# Sequential replacements in a nanobody modelled against a DUF2835 domain-containing protein

The target is a DUF2835 domain-containing protein from Gammaproteobacteria.

Target sequence: MRDYILDLFITPEELLRYYSGEVVTVVARSRSGVTVRFAARHLRKHVTSSGIRGTFRLTTDDQNRFIALDSL

Starting nanobody, the first incumbent: QVQLQESGGGLVQPGGSLRLSCSASGSGFSIIAMGWYRQALGKQRELVANIGRDGSTKYIDSVKGRFTISRDNAKNMVYLQMNSLKPEDTAVYFCNALVIYKGSPLLEIRYWGQGTQVTVSS

Every structure and every binding outcome below is computed, not measured at the bench. Numbering is sequential along each chain.

## 1. P105V

The first candidate carries a single replacement, P105V, in the nanobody's third complementarity-determining loop (CDR3). In the incumbent, P105 sits against target residues L8, I10, V26 and A28, a greasy patch formed by neighbouring strands.

P105V is predicted to impair binding severely, and the incumbent stays. The model no longer places the nanobody with confidence, so V105 has no contacts that can be read. Valine is also nonpolar and of similar size, so hydrophobicity alone does not seem to be enough here; proline's rigid ring may matter.

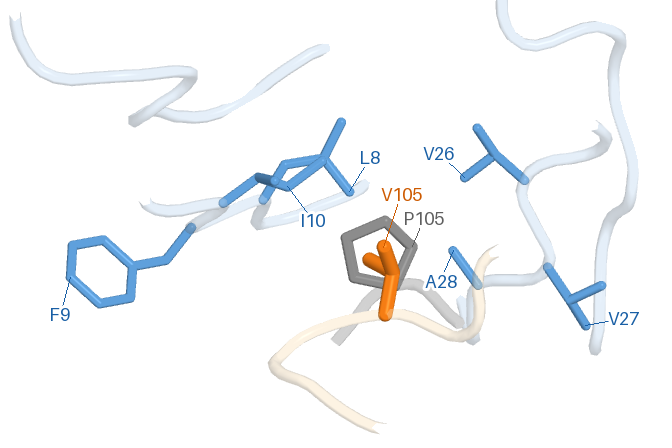
Close-up of P105V, with the old side chain in gray, the new one in orange and target residues including L8, I10, V26 and A28 in blue. Each close-up shows one of several predicted models, with close polar atoms joined by dashes; the text follows the consensus of the predictions, so the two can differ.

## 2. G52A/L106D

This candidate joins a replacement in CDR2, G52A, to one in CDR3, L106D. G52 has no steady contact with the target. L106 pairs backbone to backbone with the target's V27 and also lays its side chain against that valine.

The pair is predicted to improve binding, and it becomes the incumbent. D106 keeps the backbone hydrogen bond to V27 but gives up the side-chain packing, while the binder's Y111 gains a hydrogen bond to target S20. That new bond may contribute, but the contacts do not fully explain the gain, and the two replacements are not tested apart.

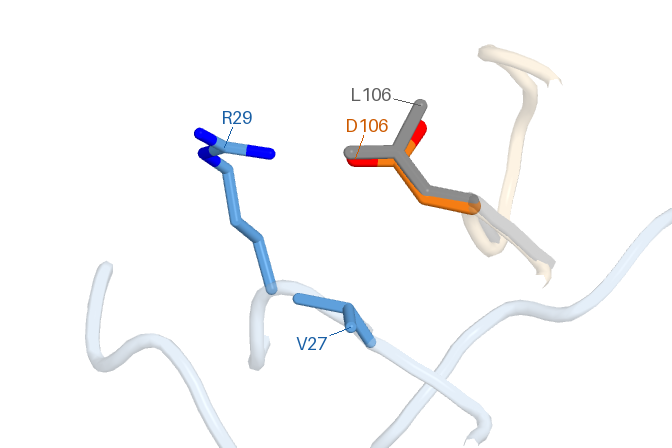
Close-up of L106D, with target residues V27 and R29.

## 3. L98Y/L107A

Both replacements fall in CDR3. In the incumbent, L98 makes only slight contact with the target's V24, whereas L107 packs against V23 on the same strand.

The calculation strongly disfavors this candidate, so the incumbent is unchanged. Neither Y98 nor A107 can be assigned contacts, because the predicted placement is not reliable. Alanine is probably too small to replace leucine's hydrophobic contact at 107, though the bulkier tyrosine at 98 could share the blame.

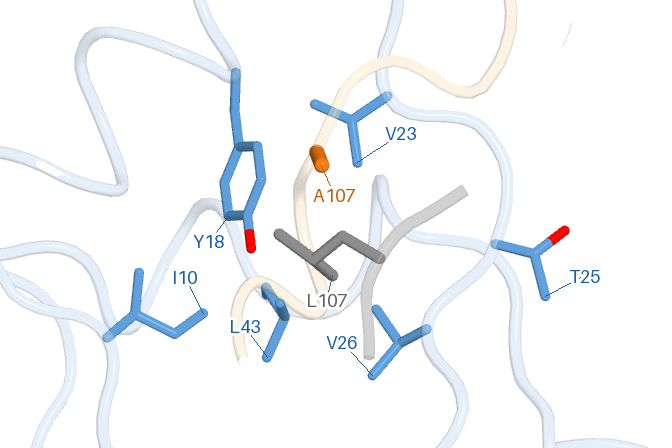
Close-up of L107A laid onto the earlier design's pose, with target residues including Y18, V23 and V26.

## 4. P105W/Y111G

Position 105 is revisited with tryptophan, alongside Y111G. P105 still covers L8, I10, V26 and A28 of the target. Y111, near the end of CDR3, packs against S20 and G21 and hydrogen-bonds to S20.

The combination is predicted to be very harmful, and it is set aside. The modelled complex is too uncertain to show what W105 or G111 would touch. Tryptophan is far larger than proline, and glycine has no side chain with which to replace tyrosine's contacts; either change could plausibly account for the loss.

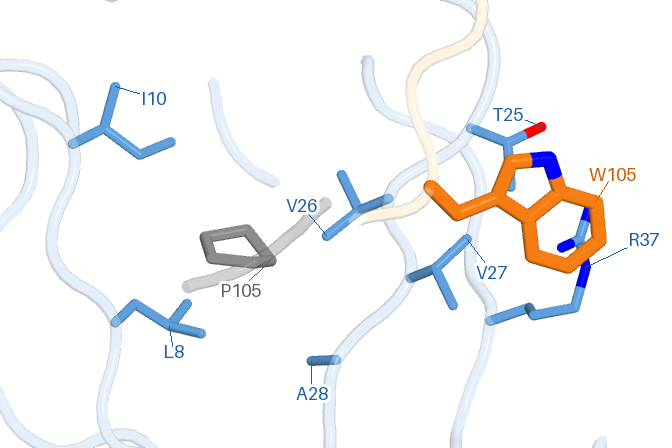
Close-up of P105W laid onto the earlier design's pose, with target residues including L8, I10, V26 and A28.

## 5. L107Y/I109N

Here two CDR3 positions with nonpolar side chains change together. L107 packs on the target's V23; I109 packs on G21, E22 and V23, where a loop leads into a strand.

Binding is predicted to weaken greatly, leaving the incumbent in place. No dependable interface emerges for Y107 or N109. Asparagine is polar and suits a valine neighbour less well than isoleucine does, while tyrosine is bulkier than leucine. The result does not say which change matters more.

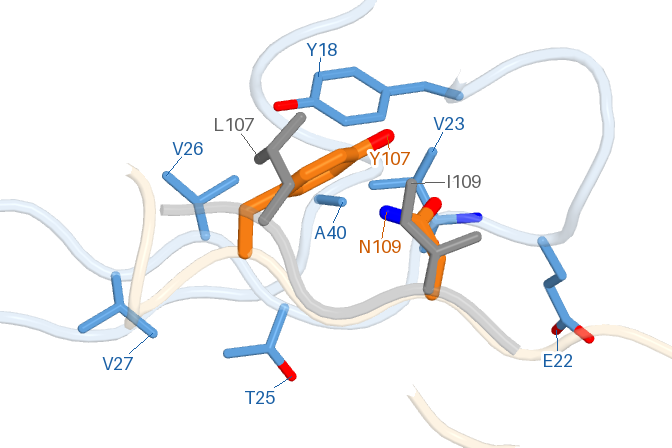
Close-up of L107Y and I109N laid onto the earlier design's pose, with target residues including Y18, E22 and V23.

## 6. S104Y/R110N

The two residues replaced here meet the target through their backbones: S104 pairs with F9, and R110 pairs with E22, each on a target strand.

This candidate is strongly disfavored by the calculation and is not carried forward. The contacts of Y104 and N110 remain unknown, since the prediction settles on no trustworthy arrangement. Any residue but proline could in principle offer the same backbone bonds, so the contacts alone do not explain the loss. Tyrosine's much greater bulk beside the strand is one possible cause.

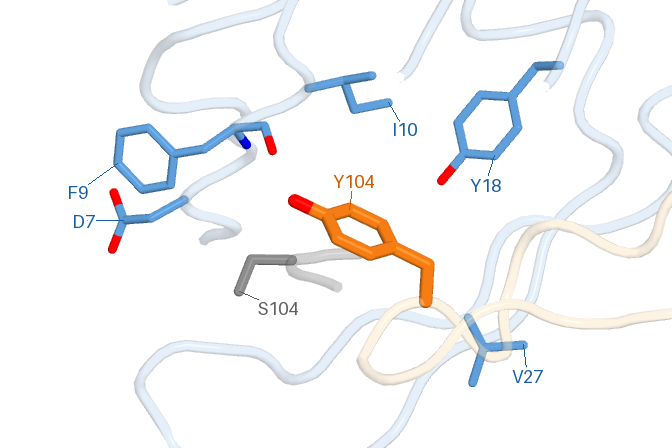
Close-up of S104Y laid onto the earlier design's pose, with target residues including D7, F9 and I10.

## 7. L107I

L107I is tried alone. The leucine packs on the target's V23, and its replacement has the same atoms in a differently branched side chain.

Even so, the replacement is predicted to impair binding by a wide margin, and L107 is retained. I107 now makes only a faint contact with T25 and no longer packs on V23. Since size and polarity are essentially unchanged, the shape of the side chain is the likelier issue in this setting.

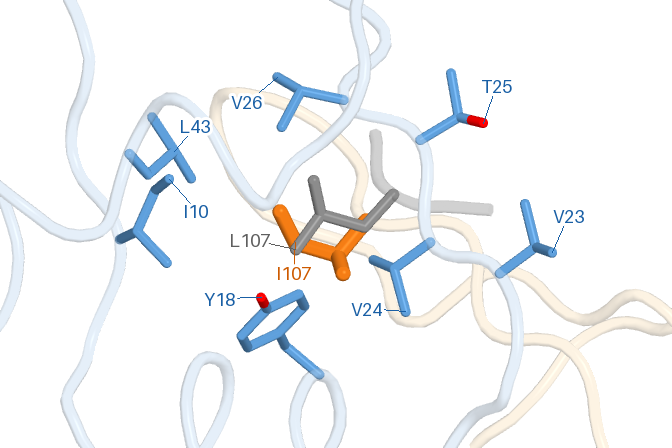
Close-up of L107I, with target residues including Y18, V23 and T25.

## 8. P105Y

Tyrosine now takes the place of P105, the residue resting on L8, I10, V26 and A28 of the target, with no other change.

P105Y is predicted to be highly detrimental to binding, and the incumbent stands. Once more the model offers no firm placement from which to list contacts. Tyrosine is larger than proline and brings a polar hydroxyl to a hydrophobic patch, which may both count against it.

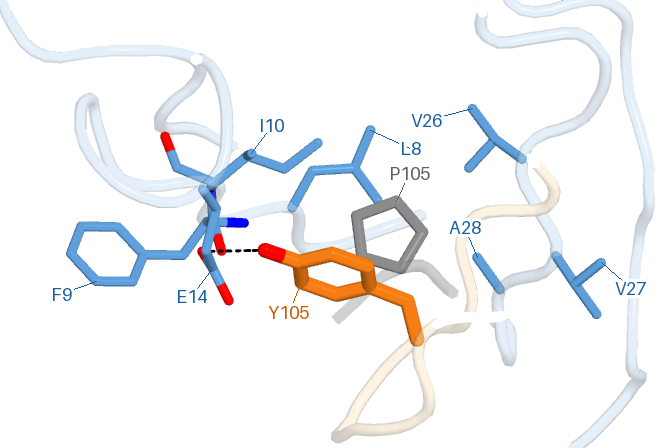
Close-up of P105Y, with target residues including L8, I10, V26 and A28.

## 9. L107D/Y111I

This candidate puts an acid at 107 and an aliphatic residue at 111. The incumbent's L107 packs on V23, and its Y111 packs on S20 and G21 while hydrogen-bonding to S20.

Predicted binding falls sharply, so neither replacement is kept. D107 and I111 have no contacts that can be trusted. A charged aspartate is a poor match for V23, and isoleucine cannot make a side-chain hydrogen bond to S20; the pair leaves their separate effects unresolved.

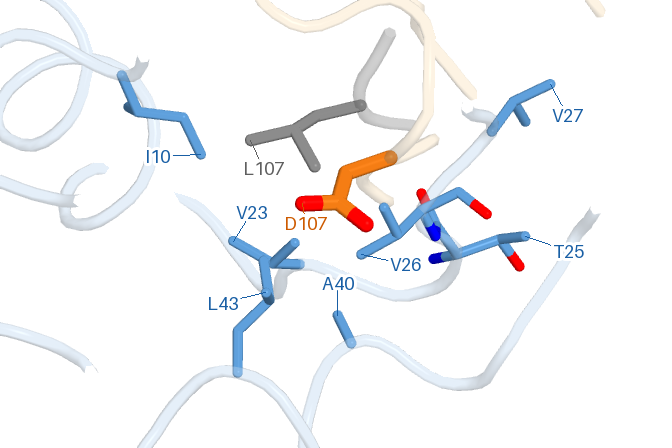
Close-up of L107D laid onto the earlier design's pose, with target residues including I10, V23 and V26.

## 10. P105L/D106L

P105L is combined with D106L, which restores the starting design's residue at 106. P105 packs on L8, I10, V26 and A28; D106 contributes its backbone hydrogen bond to V27.

The calculation disfavors the pair heavily, and the incumbent remains. L105 keeps L8 and I10 but loses V26 and A28. L106 keeps the backbone bond and packs on V27 again. Elsewhere, S104 exchanges its backbone pairing with F9 for a backbone hydrogen bond to E14, and Y111 loses its bond to S20. Leucine's bulkier, more flexible side chain may fit the patch at 105 poorly, but the two changes are not separated.

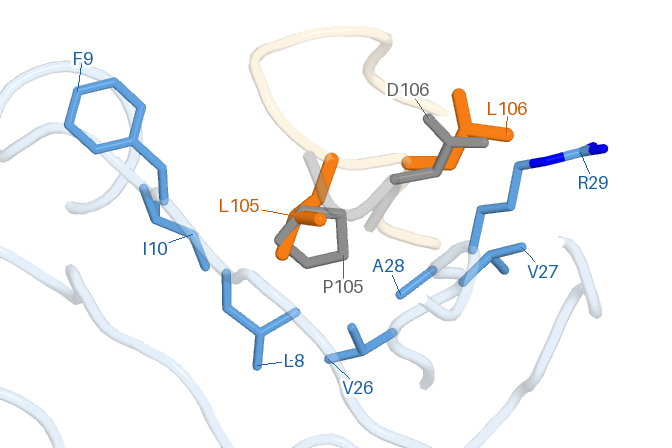
Close-up of P105L and D106L, with target residues including L8, I10, V26, V27 and A28.

## 11. Y101F/L107I

L107I returns, now with Y101F. Y101 packs on the target's helical R17, and L107 on V23.

Together they are predicted to strengthen binding, and the candidate becomes the incumbent. F101 still packs on R17, while I107 packs on both Y18 and V23. L107I was strongly disfavored without Y101F, so the benefit depends on the combination. Phenylalanine keeps the aromatic ring and drops the hydroxyl, which may suit this arrangement; Y101F alone is untested.

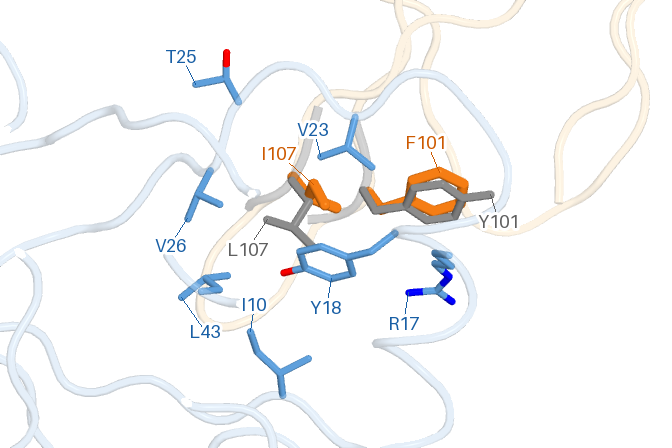
Close-up of Y101F and L107I, with target residues including R17, Y18 and V23.

## 12. R53S

R53S lies in CDR2. R53 makes no steady contact with the target, and the replacement exchanges a long, charged side chain for a small polar one.

The calculation finds it essentially neutral, and the incumbent is kept. S53 has no steady target contact either. I107 no longer packs on V23 in this model, without a visible cost. The indifference fits a position outside the interface.

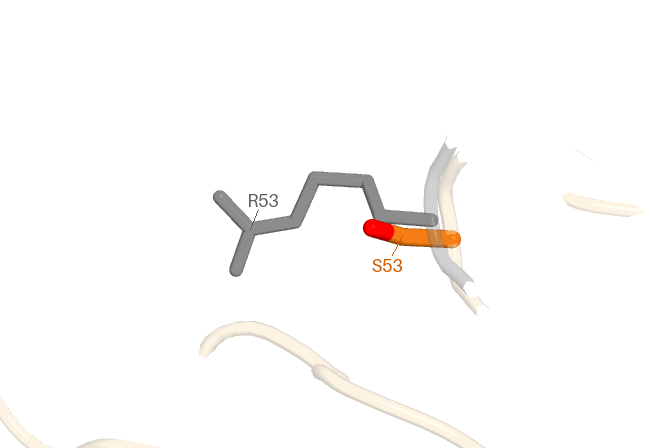
Close-up of R53S, with no target residue near enough to be drawn.

## 13. I107E/R110Y

I107, now packed on Y18 and V23 of the target, becomes glutamate, while R110, paired through its backbone with E22, becomes tyrosine.

This candidate is predicted to weaken binding drastically and is dropped. Neither new side chain can be located reliably against the target. Glutamate's charge is a poor replacement for isoleucine beside Y18 and V23, although R110Y may also contribute.

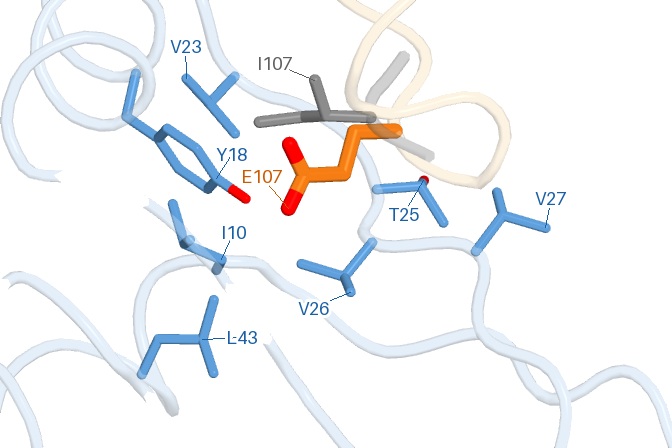
Close-up of I107E laid onto the earlier design's pose, with target residues including I10, Y18 and V23.

## 14. R110K

R110K exchanges one positively charged side chain for another. The arginine's listed contact is its backbone pairing with E22.

The replacement is predicted to be harmless but no better, so R110 stays. K110 retains the backbone pairing and also packs on E22. I109 gains packing on Y18 and E22, while I107 loses V23 and W112 loses a hydrogen bond to E22. Keeping a positive charge near the acidic E22 may help explain the tolerance.

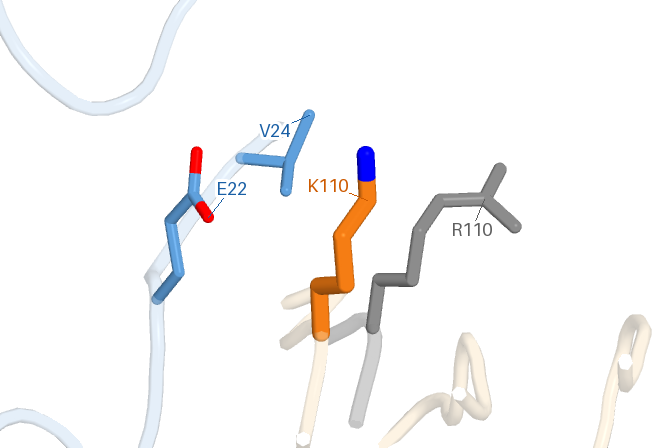
Close-up of R110K, with target residues E22 and V24.

## 15. I109S/R110H

I109 packs on the target's R17, G21 and V23, and R110 pairs with E22 through its backbone. Serine and histidine replace them.

Predicted binding is about the same, and the incumbent is retained. S109 makes only light contact with Y18, E22, V23 and V24. H110 keeps the backbone bond and packs on V24; F101 adds packing on Y18, and Y111's side chain hydrogen-bonds to the backbones of R17 and G21. These gains may offset the smaller, polar serine.

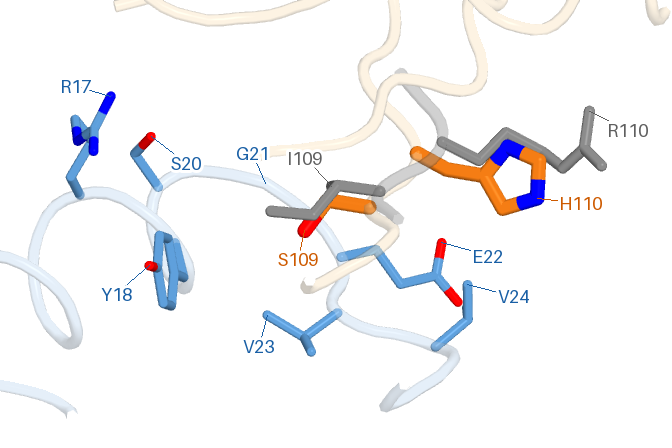
Close-up of I109S and R110H, with target residues including Y18, G21, E22, V23 and V24.

## 16. I109V

I109V shortens a nonpolar side chain without making it polar. The incumbent's I109 packs on R17, G21 and V23 of the target.

The replacement is predicted to be helpful and is adopted. V109 packs on Y18, G21, E22 and V23, and F101 gains Y18. I107 shifts from V23 to I10, and W112 loses its hydrogen bond to E22. A slightly smaller hydrophobic side chain may fit better here.

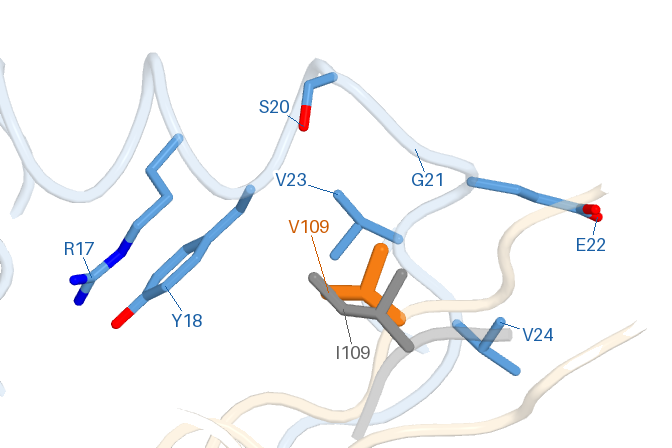
Close-up of I109V, with target residues including R17, Y18, G21, E22 and V23.

## The final design

The last incumbent is the overall best, carrying G52A, Y101F, L106D, L107I and I109V. It is predicted to bind far better than the starting design.

Final nanobody sequence: QVQLQESGGGLVQPGGSLRLSCSASGSGFSIIAMGWYRQALGKQRELVANIARDGSTKYIDSVKGRFTISRDNAKNMVYLQMNSLKPEDTAVYFCNALVIFKGSPDIEVRYWGQGTQVTVSS

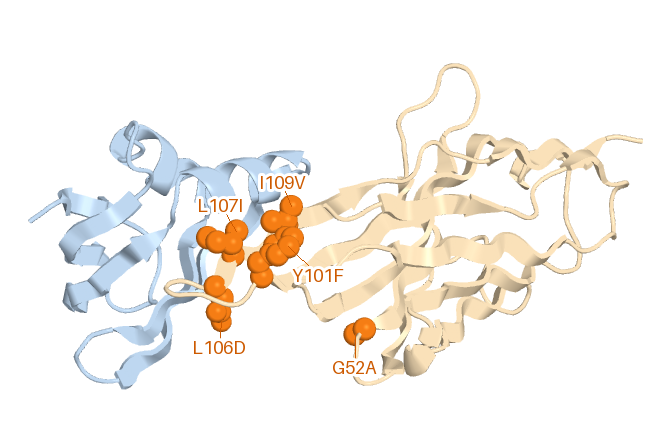
The whole final complex, with the target in pale blue, the nanobody in pale orange and the side chains that differ from the start as orange spheres.

## What this target wants from a binder

The predictions favor a CDR3 that pairs with the target's strands through its backbone and covers their hydrophobic residues. Proline at 105 is the clearest preference: valine and tyrosine each fail alone, and tryptophan and leucine fail in pairs. Position 107 wants an aliphatic side chain whose shape suits its surroundings. Leucine serves in the earlier designs and isoleucine works beside F101, while alanine, tyrosine and acids appear only in disfavored pairs.

At 109, a compact hydrophobic residue is favored, valine over isoleucine. Serine is tolerated alongside R110H, but asparagine occurs in a failed pair. Position 110 mainly needs its backbone bond to E22, and lysine is acceptable. An aromatic residue at 101 can pack on R17 and Y18, with phenylalanine supported only together with I107.

Keeping S104 and Y111 is prudent, though their replacements were tested only in pairs. Aspartate at 106 is compatible with strong predicted binding, but its own contribution is unproven. E108, never varied, pairs with V24 and T25 and forms a salt bridge with R37, so an acid there is a sensible default. The changes to avoid are bulk at 105 and charge at 107; R53, away from the interface, appears free to vary.